# Nanobody design against a Clonostachys DUF5082 domain-containing protein

Target, a DUF5082 domain-containing protein from Clonostachys (possibly one domain of it): MASITQLQYTEQRLAEEIQTTENTMAESVRRRKKLNEDFWPRYAQMGRHTDAAQQAKQQFQDDLHRMIEVEVLMKKRKTKLDAELANVRIQLDFLQ

Starting nanobody, numbered sequentially rather than by an antibody scheme: EVQLVESGGGLVQAGGSLRLSCVASGIILFNAAIAWYRQPPGNERDWVATIILDMISYADSVKGRFTVSRDNAKNTLYLQMNSLEPEDTATYYCWDDDKDIWGQGTLVTVSS

A model of the two together, with the target as the first chain:
């Protein structure tokens, strides 16, 4: 059984990892929304059936998909970290 | 196949509000980039807004006055237009960007 001191250290480490994960997701969401806000006005001014417009749309879609994949991964990581932190807190409550 | 049907247009006084609908069939609206365009009388079609996933982009001329929303259960896109001005008079279309499919349009007339 881990000591109270070891559990308190682990609790703080997990809380910090959760915060970092949340910050990464929030940054990705902000960048994705900025990408979207910048793309559509520019795309509307291009000849929509031109090769340049089609390439810009493909690049936008590729960038968007990559950002969503990061967000999905960070959500899975946060779910795991939340469960680990909850378990550590249950152990601390039992010992205190 | 893919069909887009707009409705909700009509005559409204300046300063008034109107809500347009775009009912889609043959696609799932959430997965598609769907845009609102408008064509003023005697002019070319102007981009108004685009929705994709949880993201919406607006033309500067309508920001703060127009709001796009989506009802996934009804596969319907809405355009809420507030603080309408005579220059908002146009036929409004919804458009599927990837398939290059337009609806038939709905006429909005804003009187002064």

All structures and binding effects described here were computed, and none were measured.

## 1. S57K

Binder Ser57, in CDR2, rested against target Trp40. Lysine brought a large predicted loss, with no reliable binding pose. Its long, charged side chain probably fitted poorly beside the indole ring.

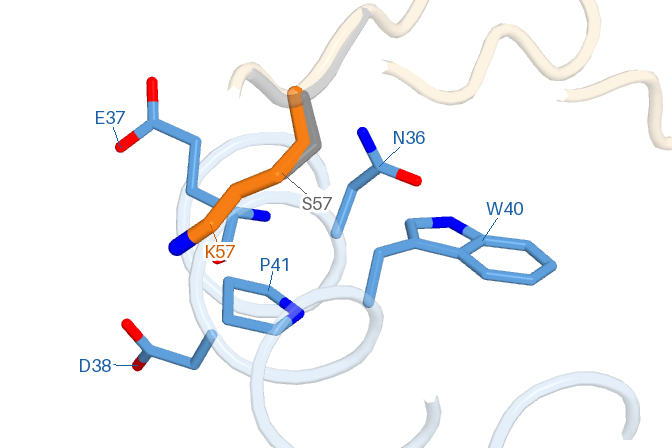
S57K laid onto the parent's pose near target Glu37 and Trp40, with the old side chain gray, the new one orange and target residues blue. The close-ups each come from a single predicted structure, whose polar contacts are dashed; the discussion ignores those that don't recur across predictions.

## 2. A33S/S57N

Binder Ala33 (CDR1) and Ser57 both touched target Trp40. The variant came out far behind in the prediction and could not be placed with confidence. Added bulk and polarity around the ring may have been responsible, though neither substitution was isolated.

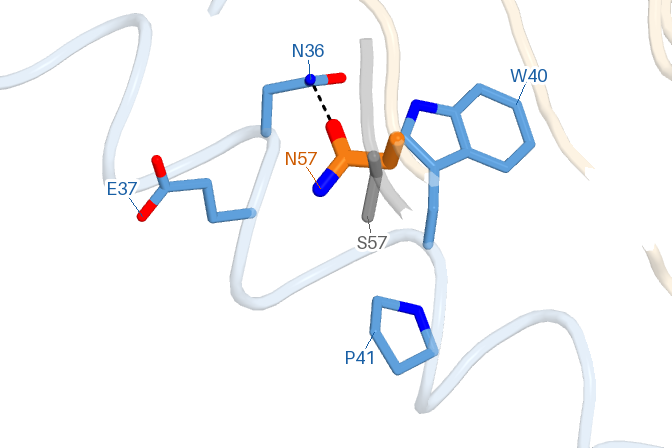
S57N beside target Glu37 and Trp40.

## 3. D100E

Binder Asp100, in CDR3, formed a salt bridge with target Arg48 and both touched and hydrogen-bonded to target His49. Glutamate came out ahead in the prediction and was carried into the parent sequence. It made no steady contact with the target, so the contacts did not explain the gain, but the salt bridge appeared dispensable.

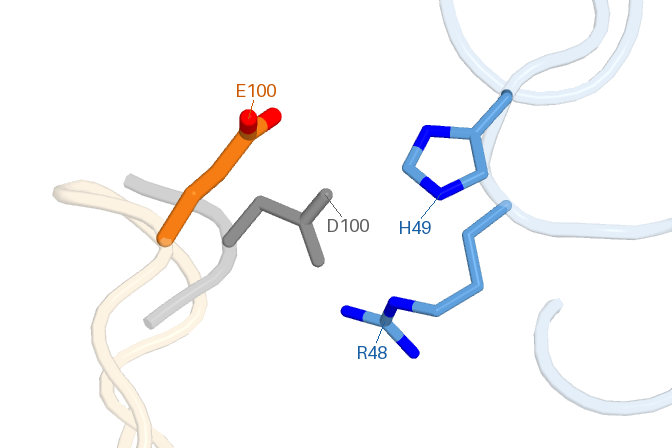
D100E near target Arg48 and His49.

## 4. T50E/S57T

Binder Thr50 (CDR2) and Ser57 both lay against target Trp40. Replacing them gave a large predicted loss. No dependable pose emerged, perhaps because of a carboxylate pressed against the ring, an extra branch at position 57, or both.

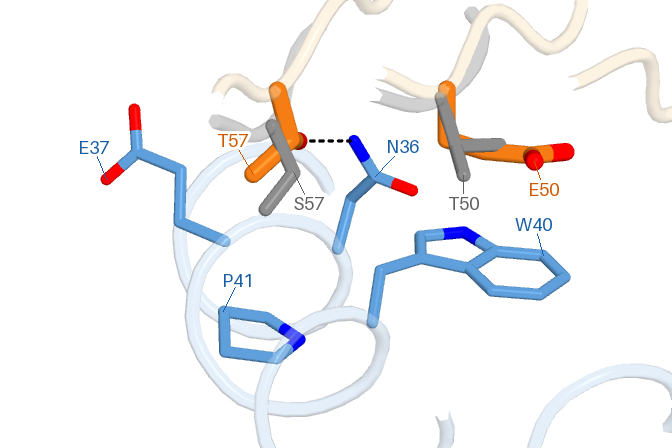
T50E/S57T around target Trp40, with Asn36, Glu37 and Pro41.

## 5. M55I

Binder Met55, in CDR2, spread across target Arg32, Lys33, Asn36 and Leu64. Isoleucine fell far behind in the prediction, leaving the pose uncertain. Although also hydrophobic, it is shorter and branches near the backbone, so it probably could not follow the surface as flexible methionine did.

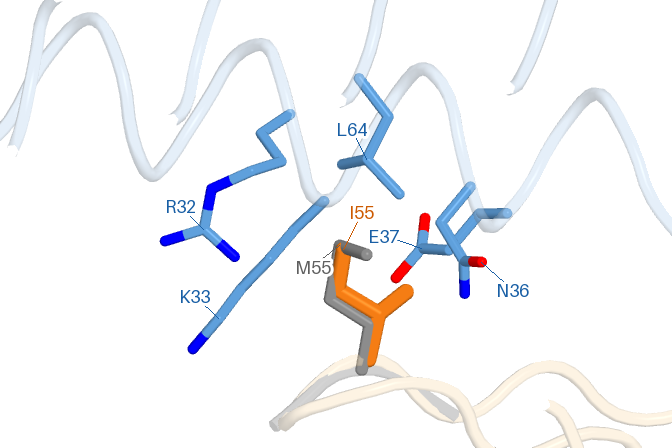
M55I laid onto the parent's pose among target Arg32, Lys33, Asn36 and Leu64.

## 6. T50I/D54Q

Binder Thr50 touched target Trp40, while binder Asp54 (CDR2) formed a salt bridge with target Arg32. The predicted loss was large, and the complex had no convincing arrangement. Isoleucine may have crowded the ring and glutamine removed the pairing charge, but their effects could not be separated.

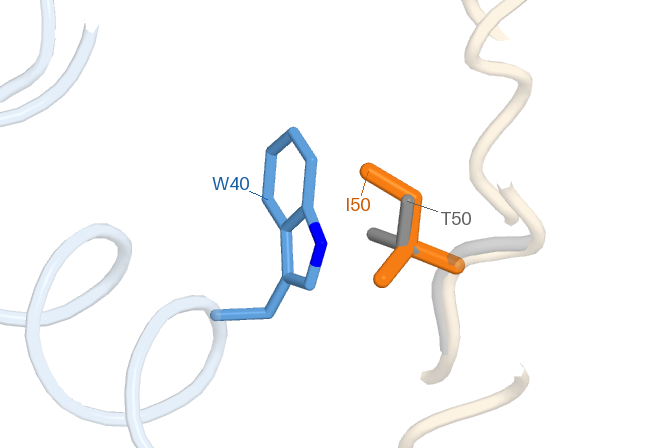
T50I laid onto the parent's pose beside target Trp40.

## 7. T50S

Binder Thr50, against target Trp40, was now replaced alone. Serine came out far behind in the prediction, without a reliable pose. It keeps the hydroxyl but lacks the methyl group, which suggested that this small nonpolar piece supported the fit against the ring.

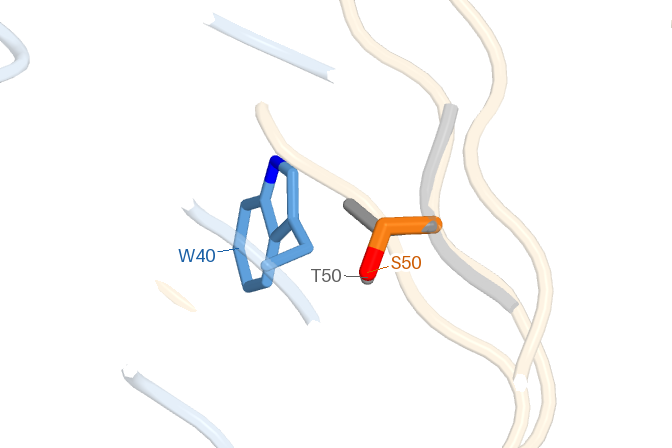
T50S next to target Trp40.

## 8. I52Y

Binder Ile52, in CDR2, only grazed target Asn36, Trp40 and Leu64. Tyrosine produced a predicted gain and joined the parent sequence. It packed against target Trp40, Phe60, Gln61 and Leu64 and hydrogen-bonded to Gln61, while binder Asp97 shifted its packing away from target Trp40 toward Tyr43. The ring probably filled a largely hydrophobic space that isoleucine had left open.

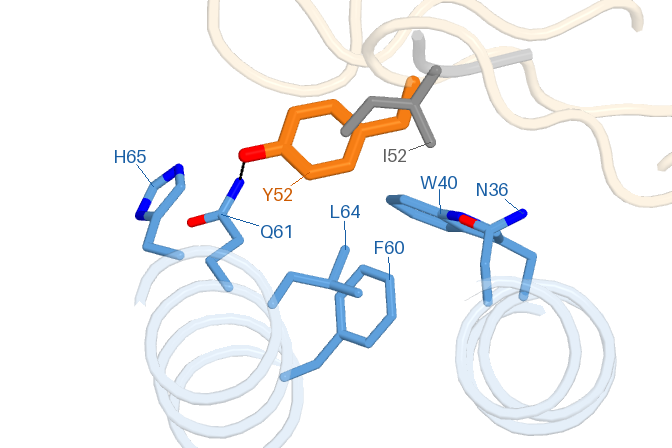
I52Y among target Trp40, Phe60, Gln61 and Leu64.

## 9. Y52W/S57A

Binder Tyr52 lay on target Trp40, Phe60, Gln61 and Leu64, with a hydrogen bond to Gln61. Binder Ser57 touched target Glu37 and Trp40 and hydrogen-bonded to the Glu37 backbone. The pair came out ahead in the prediction, and both were kept.

Those hydrogen bonds disappeared, but Trp52 retained tyrosine's packing partners and added target His65, while Ala57 stayed against target Trp40. In CDR3, binder Trp95 reached target His49, and binder Asp97 gained packing and a backbone hydrogen bond with target Lys57. Broader nonpolar contact may have outweighed the lost bonds, though neither substitution could be credited alone.

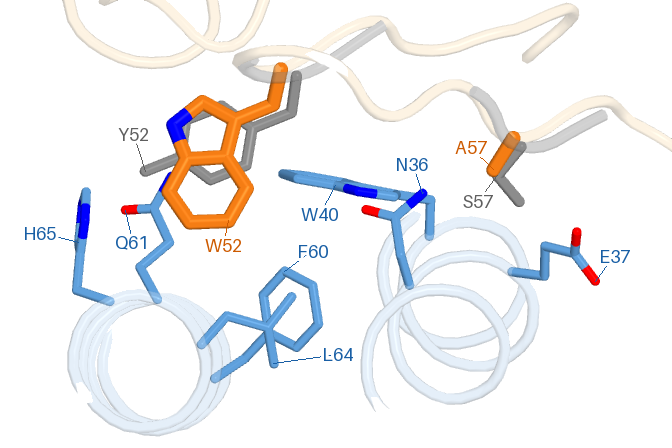
Y52W/S57A with target Glu37, Trp40, Phe60, Gln61, Leu64 and His65.

## 10. D54E/D97R

Binder Asp54 paired with target Arg32. Binder Asp97 packed against and hydrogen-bonded to target Tyr43 and Lys57, also forming a salt bridge with the lysine. A large predicted loss followed, with no trustworthy pose. Arginine would bring positive charge up to that lysine, a plausible cause, although the longer acid at position 54 may have contributed.

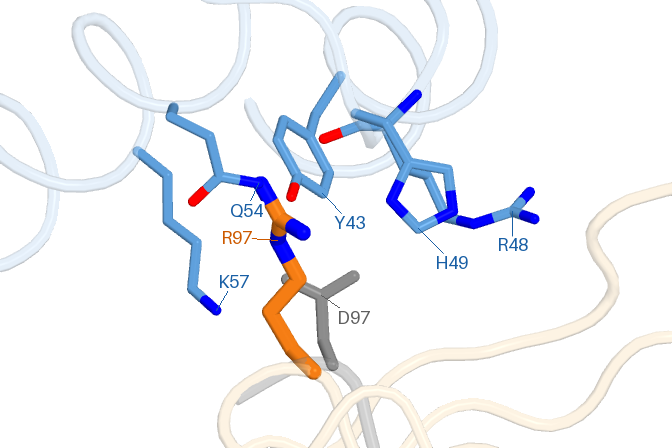
D97R laid onto the parent's pose near target Tyr43, Arg48 and Lys57.

## 11. F30R

Binder Phe30, in CDR1, had no steady contact with the target. Arginine came out about level in the prediction and was not kept. It made no lasting contact either, which likely explained the tolerance, although CDR3 lost some packing against target His49 and Lys57.

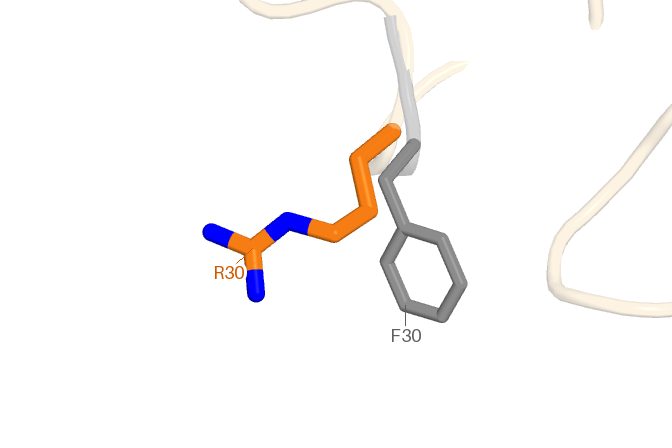
F30R, with no target residue close enough to be drawn.

## 12. W52F/D98G

Binder Trp52 covered target Trp40, Phe60, Gln61, Leu64 and His65, and binder Asp98 (CDR3) formed a salt bridge with target Lys57. This variant finished far behind in the prediction. Phe52 reached only target Leu64, and Gly98 held no steady contact. Binder Asp97 also lost target Tyr43, and binder Trp95 lost target His49. The smaller ring, the missing charge or a more flexible CDR3 could each have contributed.

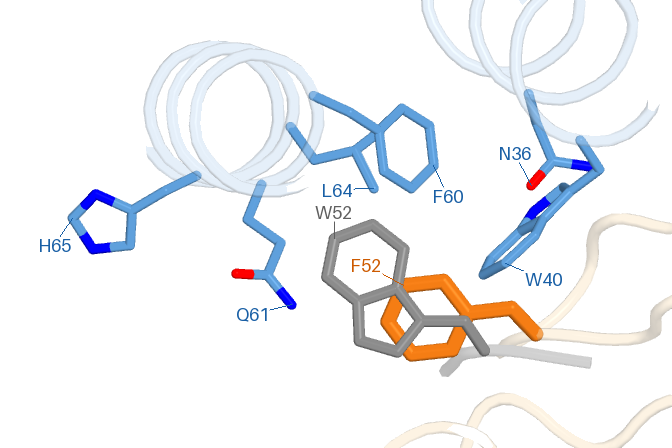
W52F facing target Trp40, Phe60, Gln61, Leu64 and His65.

## 13. T50S

Binder Thr50 still touched target Trp40 in the updated parent sequence. Here serine gave a clear predicted loss, though a smaller one than in step 7. Ser50 kept contact with the ring, but binder Asp54 lost its salt bridge to target Arg32 and binder Trp95 left target His49. The methyl group may have helped seat the wider interface.

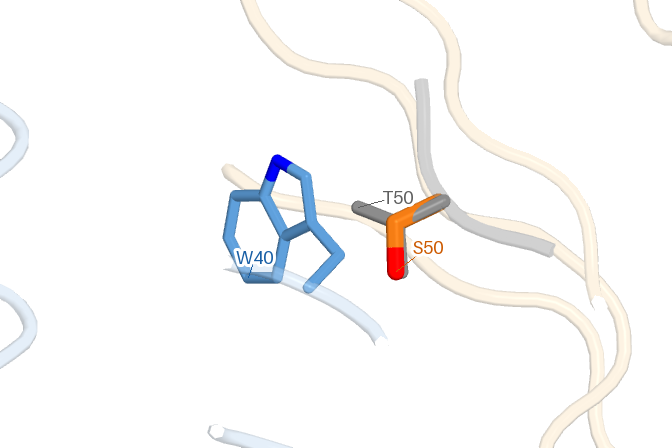
T50S against target Trp40.

## 14. Y58L

Binder Tyr58, in CDR2, only brushed target Pro41. With leucine the prediction was essentially unchanged, and the parent sequence stood. Leu58 made no steady contact, and the backbone hydrogen bond between binder Asp97 and target Lys57 dropped out. The aromatic ring apparently contributed little.

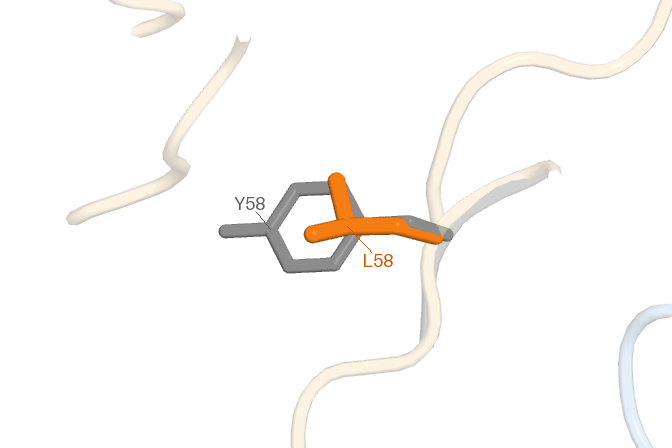
Y58L, with no target residue near enough to show.

## 15. I56R

Binder Ile56, in CDR2, made glancing contact with target Asn36 and Glu37. Arginine brought neither a predicted gain nor a loss and was not adopted. Arg56 formed a backbone hydrogen bond with target Asn36, while the one between binder Asp97 and target Lys57 was lost. The new charge found no salt bridge, so the side chain probably mattered little.

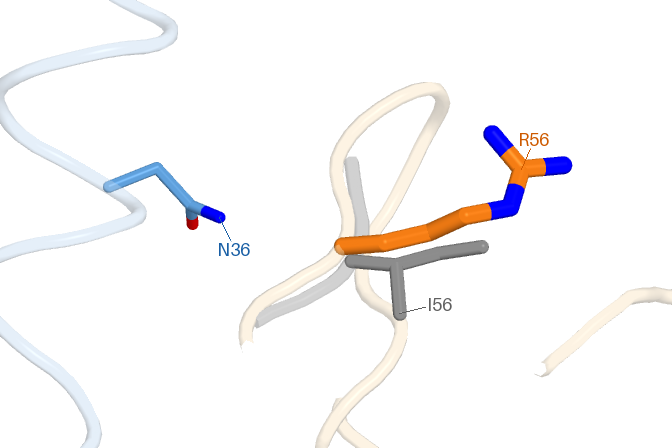
I56R beside target Asn36.

## 16. L53Q/D54Y

Binder Leu53 (CDR2) lightly touched target His65 and Ile68, and binder Asp54 paired with target Arg32. The variant came out behind in the prediction. Gln53 hydrogen-bonded to target His65, but Tyr54 had no steady partner, and binder Asp97 lost its backbone bond to target Lys57. The new bond may not have repaid the lost salt bridge, though neither substitution was tested alone.

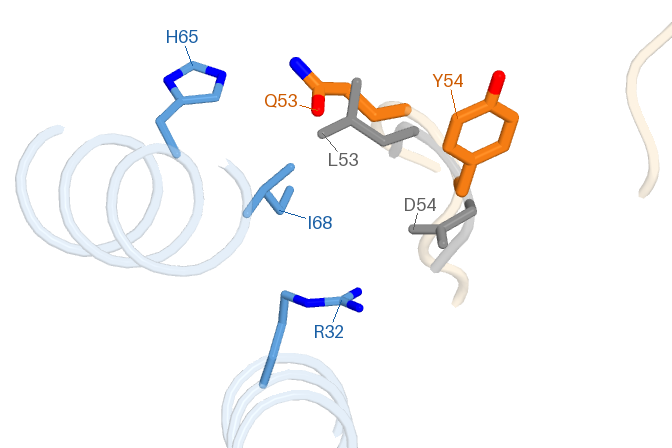
L53Q/D54Y near target Arg32, His65 and Ile68.

## 17. I56T/E100K

Binder Ile56 skimmed target Asn36 and Glu37, while binder Glu100 by now touched and hydrogen-bonded to target His49. Together the substitutions yielded a predicted gain and entered the parent sequence. Thr56 made a backbone hydrogen bond with target Asn36, as arginine had without benefit. Lys100 sat near the like-charged target Lys57, and binder positions 95 and 100 both lost target His49. These contacts did not account for the gain, which could not be assigned to either substitution.

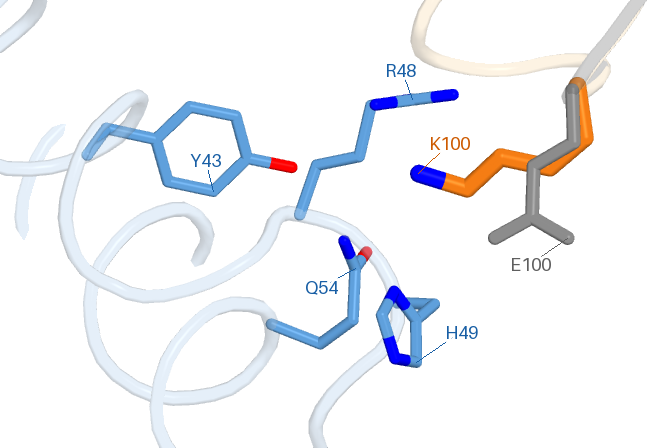
E100K near target Tyr43, Arg48 and His49.

## 18. D54T/D97N

Binder Asp54 formed its salt bridge with target Arg32, and binder Asp97 held target Tyr43 and Lys57. The result was a large predicted loss with no well-defined pose. Both replacements were neutral, so two charge pairs were removed at once, probably loosening both CDR2 and CDR3.

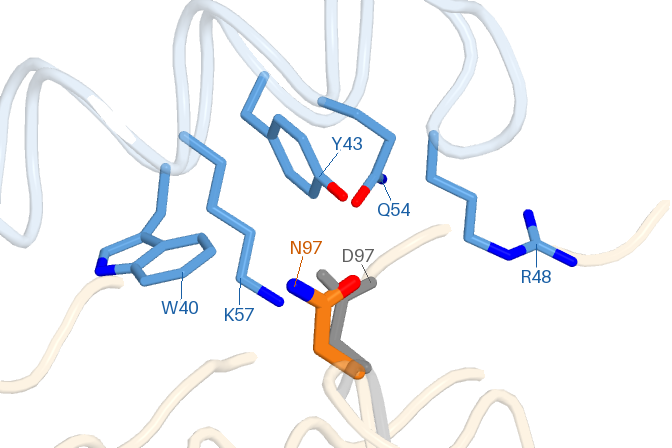
D97N laid onto the parent's pose near target Tyr43 and Lys57.

## 19. D97N

Binder Asp97, with its hydrogen bonds to target Tyr43 and Lys57 and its salt bridge to the latter, was replaced alone. Asparagine came out far behind in the prediction. Asn97 kept only packing against target Lys57, and binder Lys100 no longer lay close to that residue. Since asparagine is nearly the same size as aspartate, the carboxylate itself appeared to be what mattered.

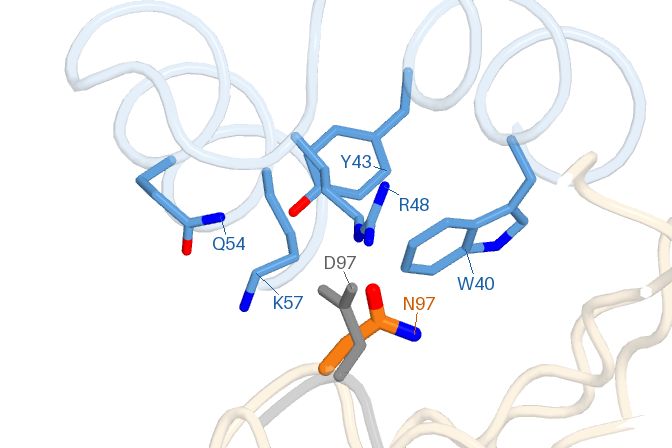
D97N with target Trp40, Tyr43, Arg48 and Lys57.

## The resulting design

The best design came from step 17 and carried I52W/I56T/S57A/D100K. It came out far ahead of the start in the prediction, with a confidently modelled interface.

Final sequence: EVQLVESGGGLVQAGGSLRLSCVASGIILFNAAIAWYRQPPGNERDWVATIWLDMTAYADSVKGRFTVSRDNAKNTLYLQMNSLEPEDTATYYCWDDDKKIWGQGTLVTVSS

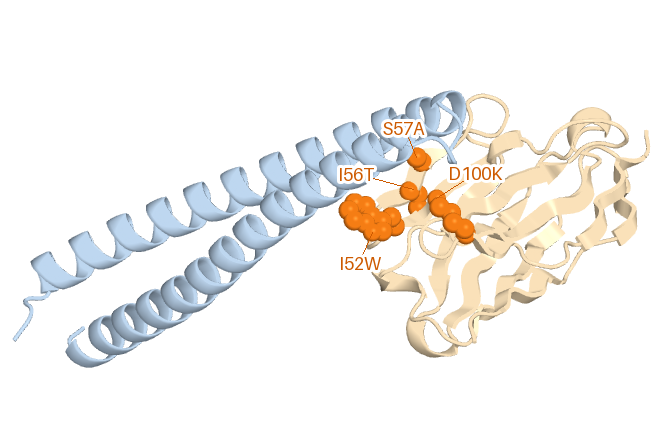
The final complex, with the target pale blue, the binder pale orange and side chains that differ from the start as orange spheres.

## What the predictions favor

Around target Trp40, the predictions favored compact side chains at binder Ala33, Thr50 and Ala57, alongside framework Trp47. Serine at 50 and lysine at 57 each lost on their own, and paired substitutions adding bulk or polarity here also fell behind. Binder position 52 suited a large aromatic, with tryptophan covering target Phe60, Gln61, Leu64 and His65 in the best design. At binder position 55, flexible methionine was strongly preferred to branched isoleucine.

Among the charges, the clearest preference was for binder Asp97 facing target Tyr43 and Lys57, where even its neutral amide was a poor replacement. Binder Asp54 and Asp98, paired with target Arg32 and Lys57 respectively, also looked worth keeping, although they were only changed alongside other residues.

Target Arg48 was held by the binder's aromatic Tyr37, Trp95 and Trp102 in the final model, and needed no acid at binder position 100. Binder positions 30, 56 and 58 tolerated the substitutions tried. Overall, the predictions favored filling the hydrophobic space near target Leu64 while leaving the close fit around Trp40 and the binder's salt bridges at 54, 97 and 98 intact.